Q: The target is the bacterial XisI protein, possibly a single domain of it: MDKLNQYQTIIQDLLLEHAKTKPAYGDIEVDVSFDAERHHYQIWHTGWLQKRWVHHCPMHFTIRNNKIWLLANSTEYDLAQELVEQGVPKQDIVLGFHPSYMRELSDYAVG

The starting nanobody, numbered sequentially along its chain, is: QVQLQESGGGLVQAGGSLRLSCAASGNEYGIKIMGWYRQAPGKEREFVAAINYKGKTEYADSVKGRFTISRDNAKNTVYLQMNSLKPEDTAVYYCASENERYWGQGTQVTVSS

Predicted starting complex, target first:
């Protein structure tokens, strides 16, 4: 079994589903950005909310050593749990936005 | 939306004790780790302690043995018992959720010598 291909598909499908929902306010575009060679998978929000330029990445995954690293989640969705629901073992998920001492407190892998 | 509200700060003499509380309210996004951070004037915010929903804890080296973090899951409240306080513990203490998405407004702790 090729974990890398399986995890890439799970991540891409998850992000494409989330990208169908736009922010409720503003003139904000939602785009996916997939780099399958470097294994970075992102959603980007860009646009204007009133007089403020919005430019941020609410969701970001990478794959390292056959584990999925969640590098950004500024949403209310539990993205790590969504991966578990798609069949990813908790030991293959790393909450990368946490420092190592916080990862020791999670149900997911330290690294 | 999650709201975090700290309480229990104040002025205390060195060697004294304080107990901080952080009450969480709002949706059940599944906050699994809660933590305390502090910031002294002119300094960067620093980690103090964290606890997960199963009761496992982590502490900054500077507070180990003096501070105890605990959690009451029925009340969605996290506590920080601060003993043997030192003037260097003087700071605004913030409660924060995992991933640091939600922050309380802070409570001042002042330790006089």

A: Nothing here has been made or measured; all structures and binding effects are predictions.

Q: Does T57E, in the binder's CDR2, cost us anything in binding to the target?

A: No, predicted binding holds about level. Threonine and glutamate both only graze target L105, so the added charge probably has little to act on. The parent keeps T57.

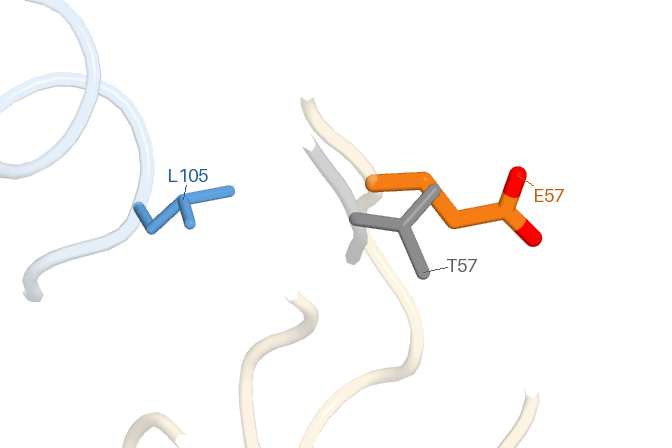
T57E beside target L105, with the old side chain gray, the new one orange and target residues blue. Only one of the repeated predictions is pictured each time, with dashes for its possible hydrogen bonds; the discussion ignores those that don't recur across predictions.

Q: Tell me if K32R in CDR1, together with E58K in CDR2, compromises binding.

A: It doesn't; the pair strengthens predicted binding and becomes the parent. K32 only brushed the target, whereas R32 forms a salt bridge with its D78. K58 keeps the packing on target L105 and adds packing and a salt bridge with neighboring E104. Binder R101 also gains a hydrogen bond to the target's S74 backbone. Both new side chains meet acids, and either could account for the gain.

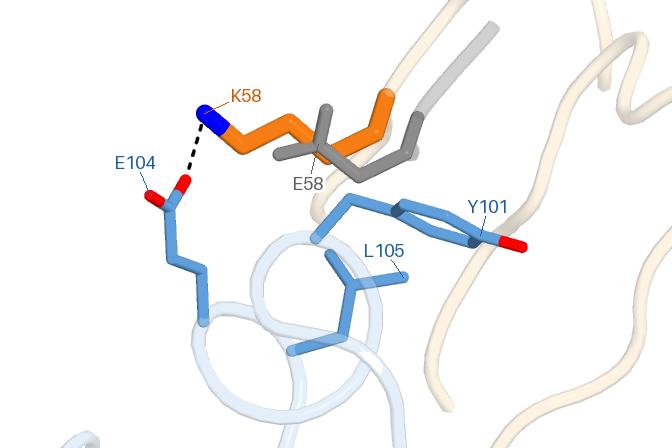
E58K with target Y101, E104 and L105.

Q: Is the N27Y variant, changed in CDR1, worse at binding than the parent?

A: Yes, it is predicted to be far worse. N27 lightly touches target E76, and with tyrosine there is no reliable pose. So slight a contact doesn't explain the loss.

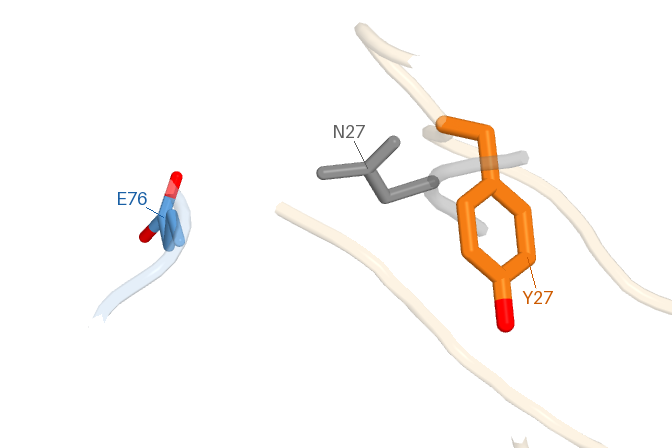
N27Y near target E76.

Q: Does combining N27K with N52D, in CDR2, cost us binding?

A: Yes, predicted binding drops sharply, and the variant cannot be placed with confidence. Binder N52 packs against target L105 and hydrogen-bonds to its backbone. Aspartate lacks the amide's hydrogen-bond donor, which may matter, but the lysine could also be responsible.

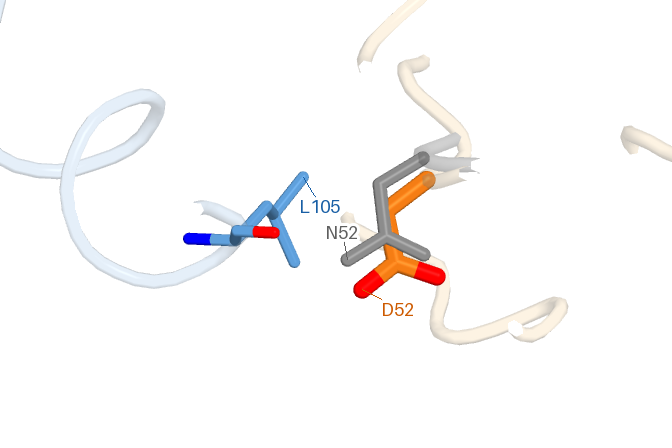
N52D beside target L105.

Q: Tell me if R32G with N99S, in CDR3, compromises binding.

A: Yes, severely in the prediction, which finds no dependable pose. Glycine removes the side chain that pairs with target D78, and serine shortens the one resting on target F97. Their effects can't be separated.

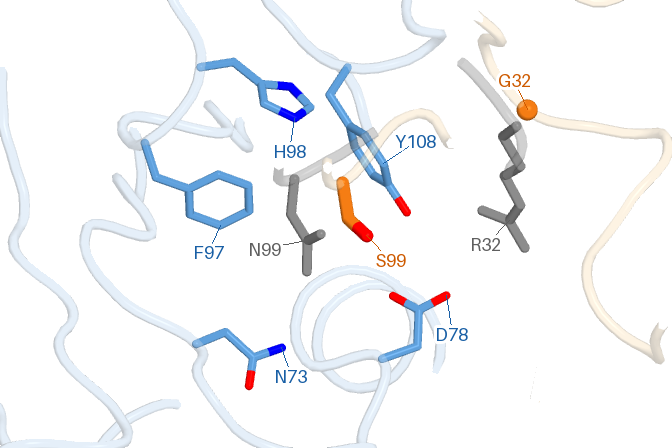
R32G and N99S with target D78, F97 and H98.

Q: Is N99D alone worse than the parent?

A: Yes, it is predicted to be worse, and its pose is uncertain. Aspartate is about the size of asparagine, so the trouble may be a negative charge where the neutral amide lay against target F97.

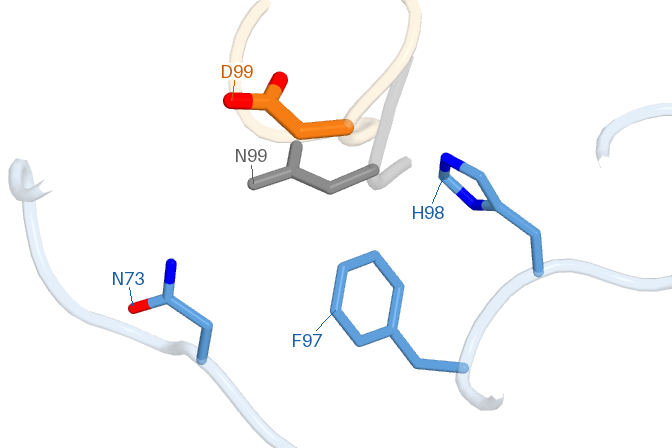
N99D near target N73, F97 and H98.

Q: Does Y29H in CDR1, paired with K58L, cost us anything?

A: Yes, predicted binding falls. Binder Y29 hydrogen-bonds to target N73 and packs against Y77 and D78, while histidine makes no lasting contact. L58 lies against target Y101 and L105 but cannot form the E104 salt bridge. Binder R101 also loses its bond to the target's S74 backbone. Either mutation could be at fault.

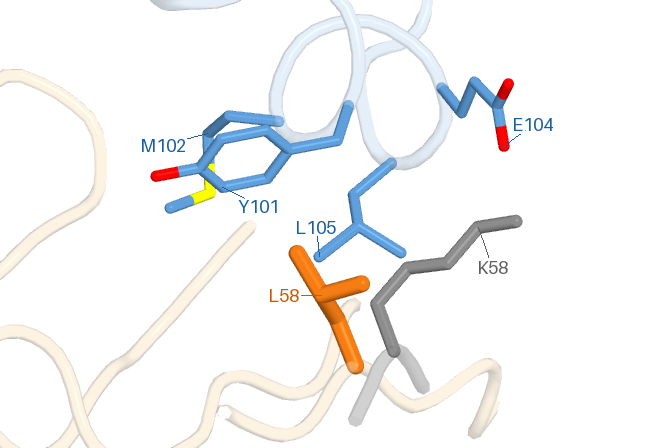
K58L with target Y101, E104 and L105.

Q: Tell me if N27V compromises binding.

A: Yes, predicted binding is much weaker, with no credible pose. The asparagine's light touch on target E76 again explains little. In this parent, it may help shape CDR1.

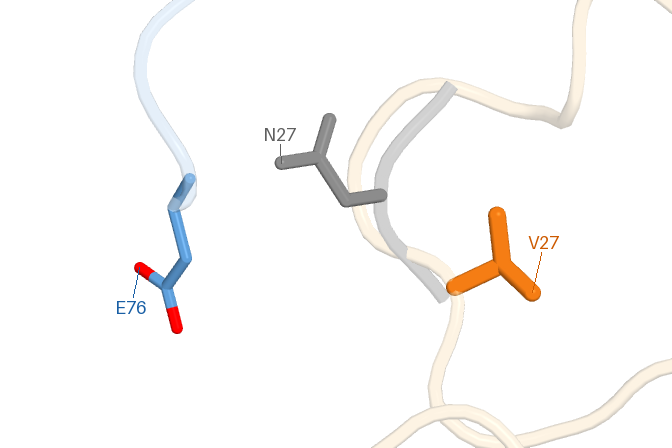
N27V near target E76.

Q: Is the R32Y variant worse than the parent?

A: Yes, far worse by prediction, with no trustworthy pose. Tyrosine is large but neutral and cannot replace the salt bridge to target D78. This single mutation suggests that bulk is not enough here.

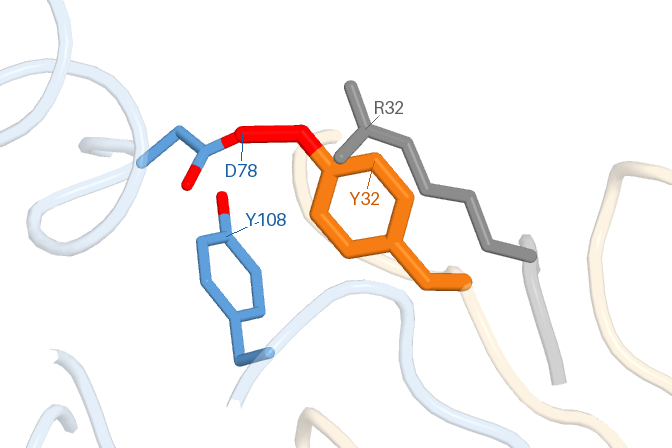
R32Y with target D78 and Y108.

Q: Does G30L, in CDR1, cost us anything?

A: No, it brings a large predicted gain and becomes the parent. Glycine has no steady contact, and leucine only skims target E76, too little to explain the result. Replacing a flexible glycine may steady the loop.

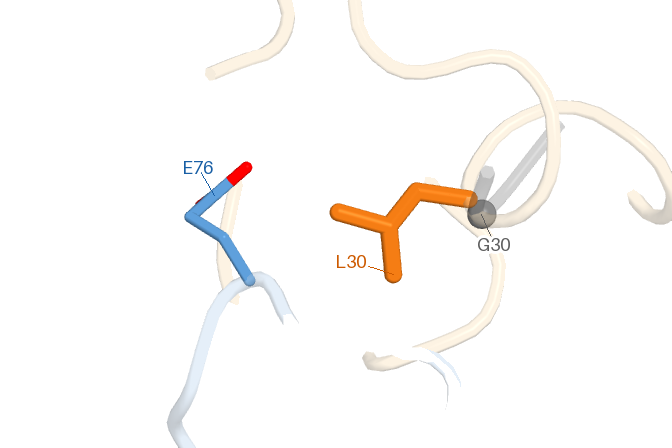
G30L near target E76.

Q: Tell me if N27Y with E98A, in CDR3, compromises binding in this parent.

A: It doesn't; predicted binding improves, and both mutations are carried forward. In the L30 parent, N27 hydrogen-bonds to target E76; Y27 instead packs against T75 and E76. E98 hardly reached the target, whereas A98 sits against its M102, a suitable partner for a small nonpolar group.

Binder Y29, F47 and E100 gain packing on target N73, M102 and P99, respectively. Binder Q1 loses a hydrogen bond to target E76, and binder K58 loses packing on target E104 and L105. Since N27Y fared badly earlier, its effect seems to depend on L30, A98 or both.

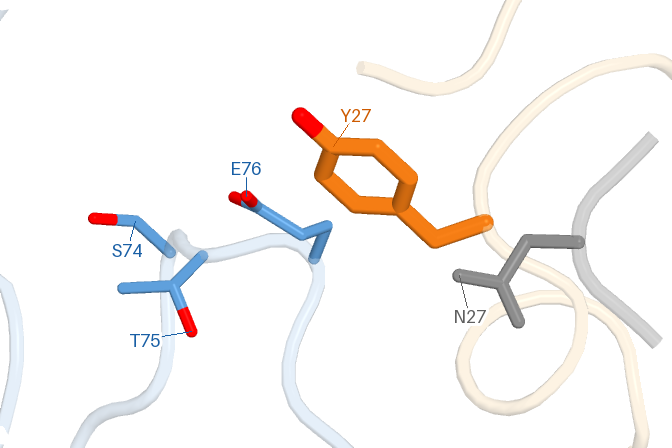
N27Y with target S74, T75 and E76.

Q: Is the variant with Y27A and R32G worse than the parent?

A: Yes, it is predicted to be far worse, and no convincing pose emerges. It removes both the ring lying on target T75 and E76 and the charge facing D78, stripping two contacts from one target loop.

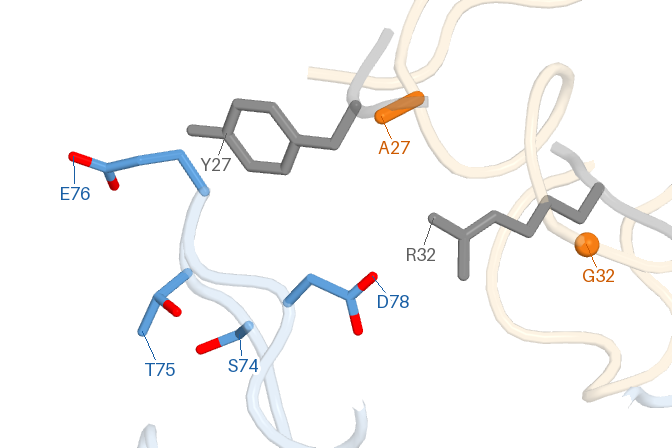
Y27A and R32G, laid onto the parent's pose, with target T75, E76 and D78.

Q: Does R32K with A98S cost us binding?

A: Yes, a great deal in the prediction. Lysine keeps the charge but loses the bridge to target D78 and only grazes D107. S98 trades packing on target M102 for a hydrogen bond from its own backbone to H98, and binder K58 regains contact with target L105. Arginine's longer reach, alanine's nonpolar fit or both may matter.

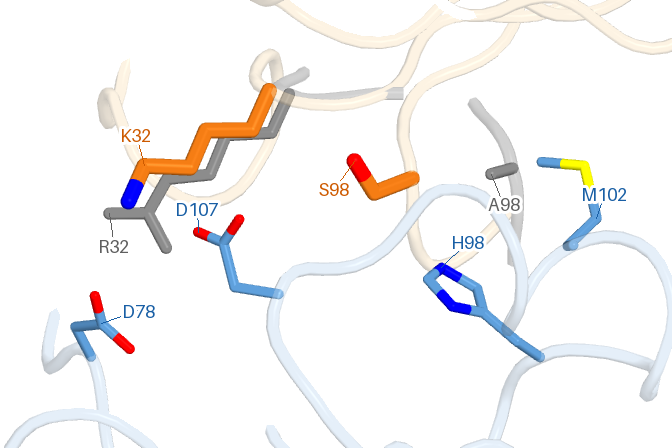
R32K and A98S with target D78, H98, M102 and D107.

Q: Tell me if Y27F compromises binding.

A: No, predicted binding is about the same. Phenylalanine packs against target T75 and E76 as tyrosine does, suggesting that the hydroxyl is dispensable. The parent keeps Y27.

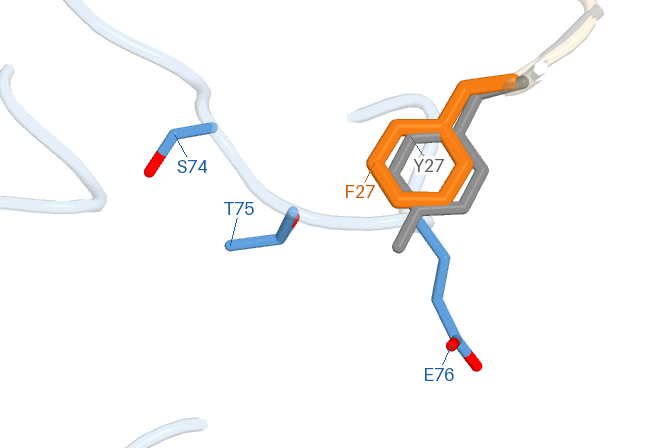
Y27F with target S74, T75 and E76.

Q: Is the N99L variant worse than the parent?

A: Yes, much worse in the prediction. Leucine leaves target F97 for P99 and M102, while binder A98 loses its own M102 contact. The hydrophobic side chain may rearrange CDR3 at its neighbor's expense.

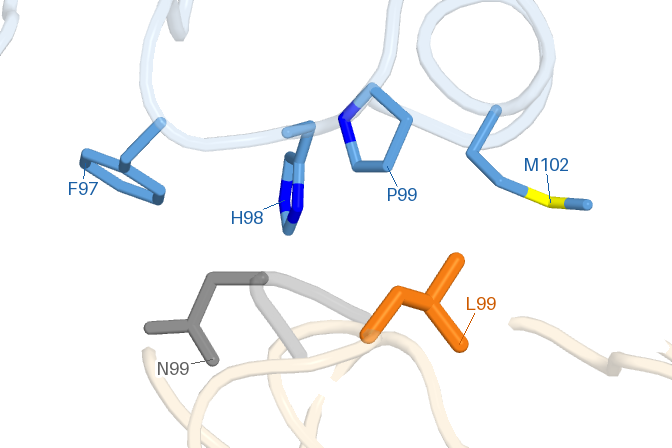
N99L with target F97, P99 and M102.

Q: Does E100D, in CDR3, cost us anything?

A: Yes, the predicted loss is large. Binder E100 packs against target P99 and hydrogen-bonds to Y101; aspartate merely brushes F97 and P99. Binder Y37 gains packing on target M102, and binder K58 on target E104 and L105, without compensating. The charge is unchanged, so the shorter reach is the likely cause.

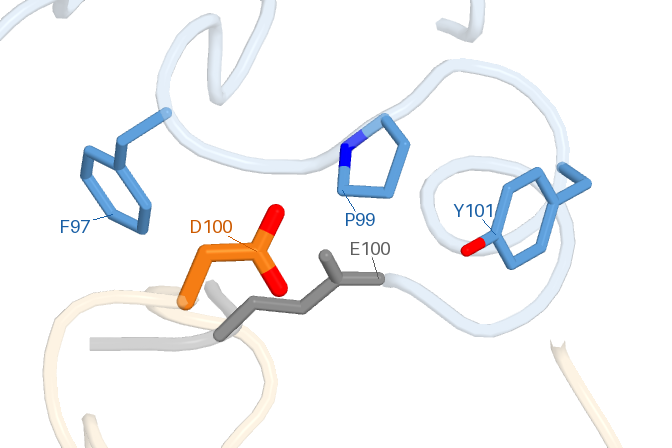
E100D with target F97, P99 and Y101.

Q: Tell me if Y29H with R32K compromises binding.

A: Yes, predicted binding suffers heavily. In this parent, Y29 hydrogen-bonds to target N73 and T75 and packs against N73 and E76 through D78; histidine holds none of these. K32 pairs with target D107 instead of D78, while binder K54 loses its D107 bridge and binder Y27 loses its packing. Binder K58 and R101 gain contacts, but CDR1 seems to let go of the target loop. Neither mutation can be blamed alone.

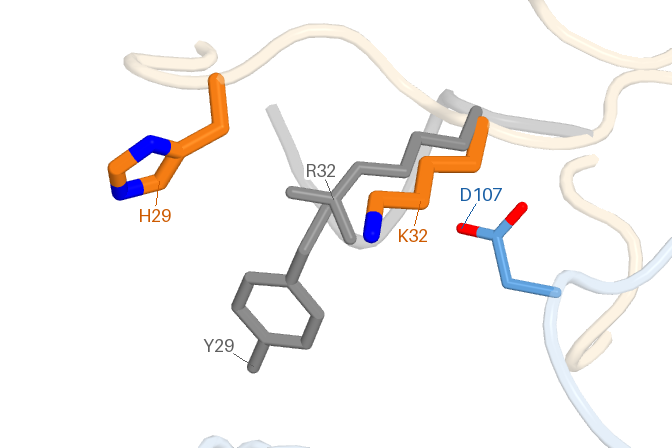
Y29H and R32K near target D107, with the parent laid onto the new pose.

Q: Is the variant with I33R in CDR1 and A50G in CDR2 worse than the parent?

A: Yes, it is predicted to be far worse, with no reliable pose. Binder I33 packs against target L105 and S106, and binder A50 against target M102. A long, charged arginine probably suits this largely nonpolar patch poorly, and glycine removes a contacting methyl group; either may be responsible.

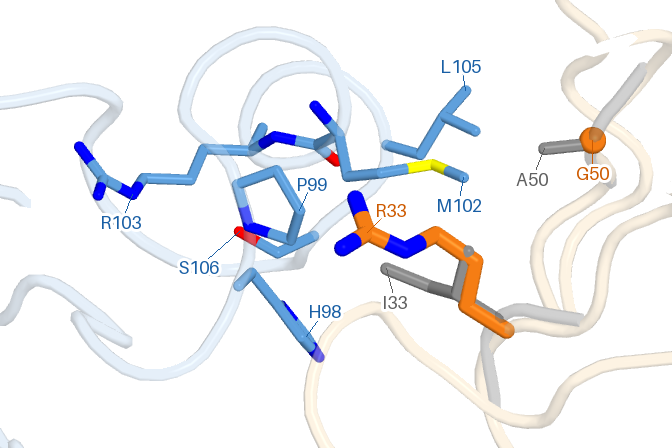
I33R and A50G, laid onto the parent's pose, with target M102, L105 and S106.

Q: Which design is best overall?

A: The one carrying N27Y, G30L, K32R, E58K and E98A. It is predicted to bind far better than the start, with moderate confidence in its interface: QVQLQESGGGLVQAGGSLRLSCAASGYEYLIRIMGWYRQAPGKEREFVAAINYKGKTKYADSVKGRFTISRDNAKNTVYLQMNSLKPEDTAVYYCASANERYWGQGTQVTVSS

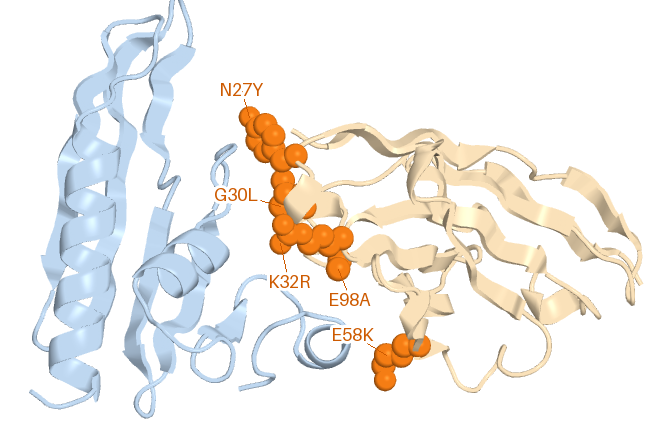
The final complex, with the target pale blue, the binder pale orange and side chains that differ from the start as orange spheres.

Q: What does this target want from a binder?

A: Along the target's stretch from N73 to D78, the predictions favor tyrosine at binder position 29 and arginine at 32, paired with D78. They strongly favor leucine over glycine at 30, though contacts don't show why. With L30 and A98 present, either tyrosine or phenylalanine suits 27.

On the target helix bearing Y101, M102 and L105, they favor nonpolar packing from binder I33, F47, A50 and A98, with K58 meeting target E104. Binder N52 and K56 hydrogen-bond to the helix backbone, and binder Y53 and K54 engage target D107, though none of these was varied alone. CDR3 does best with asparagine at 99, against target F97, and glutamate at 100, reaching target Y101.

The predictions argue against losing R32, making N99 acidic or hydrophobic, shortening E100, or replacing N27 in a binder that still has G30 and E98. Even conservative swaps can be costly where a side chain's reach or charge appears to matter.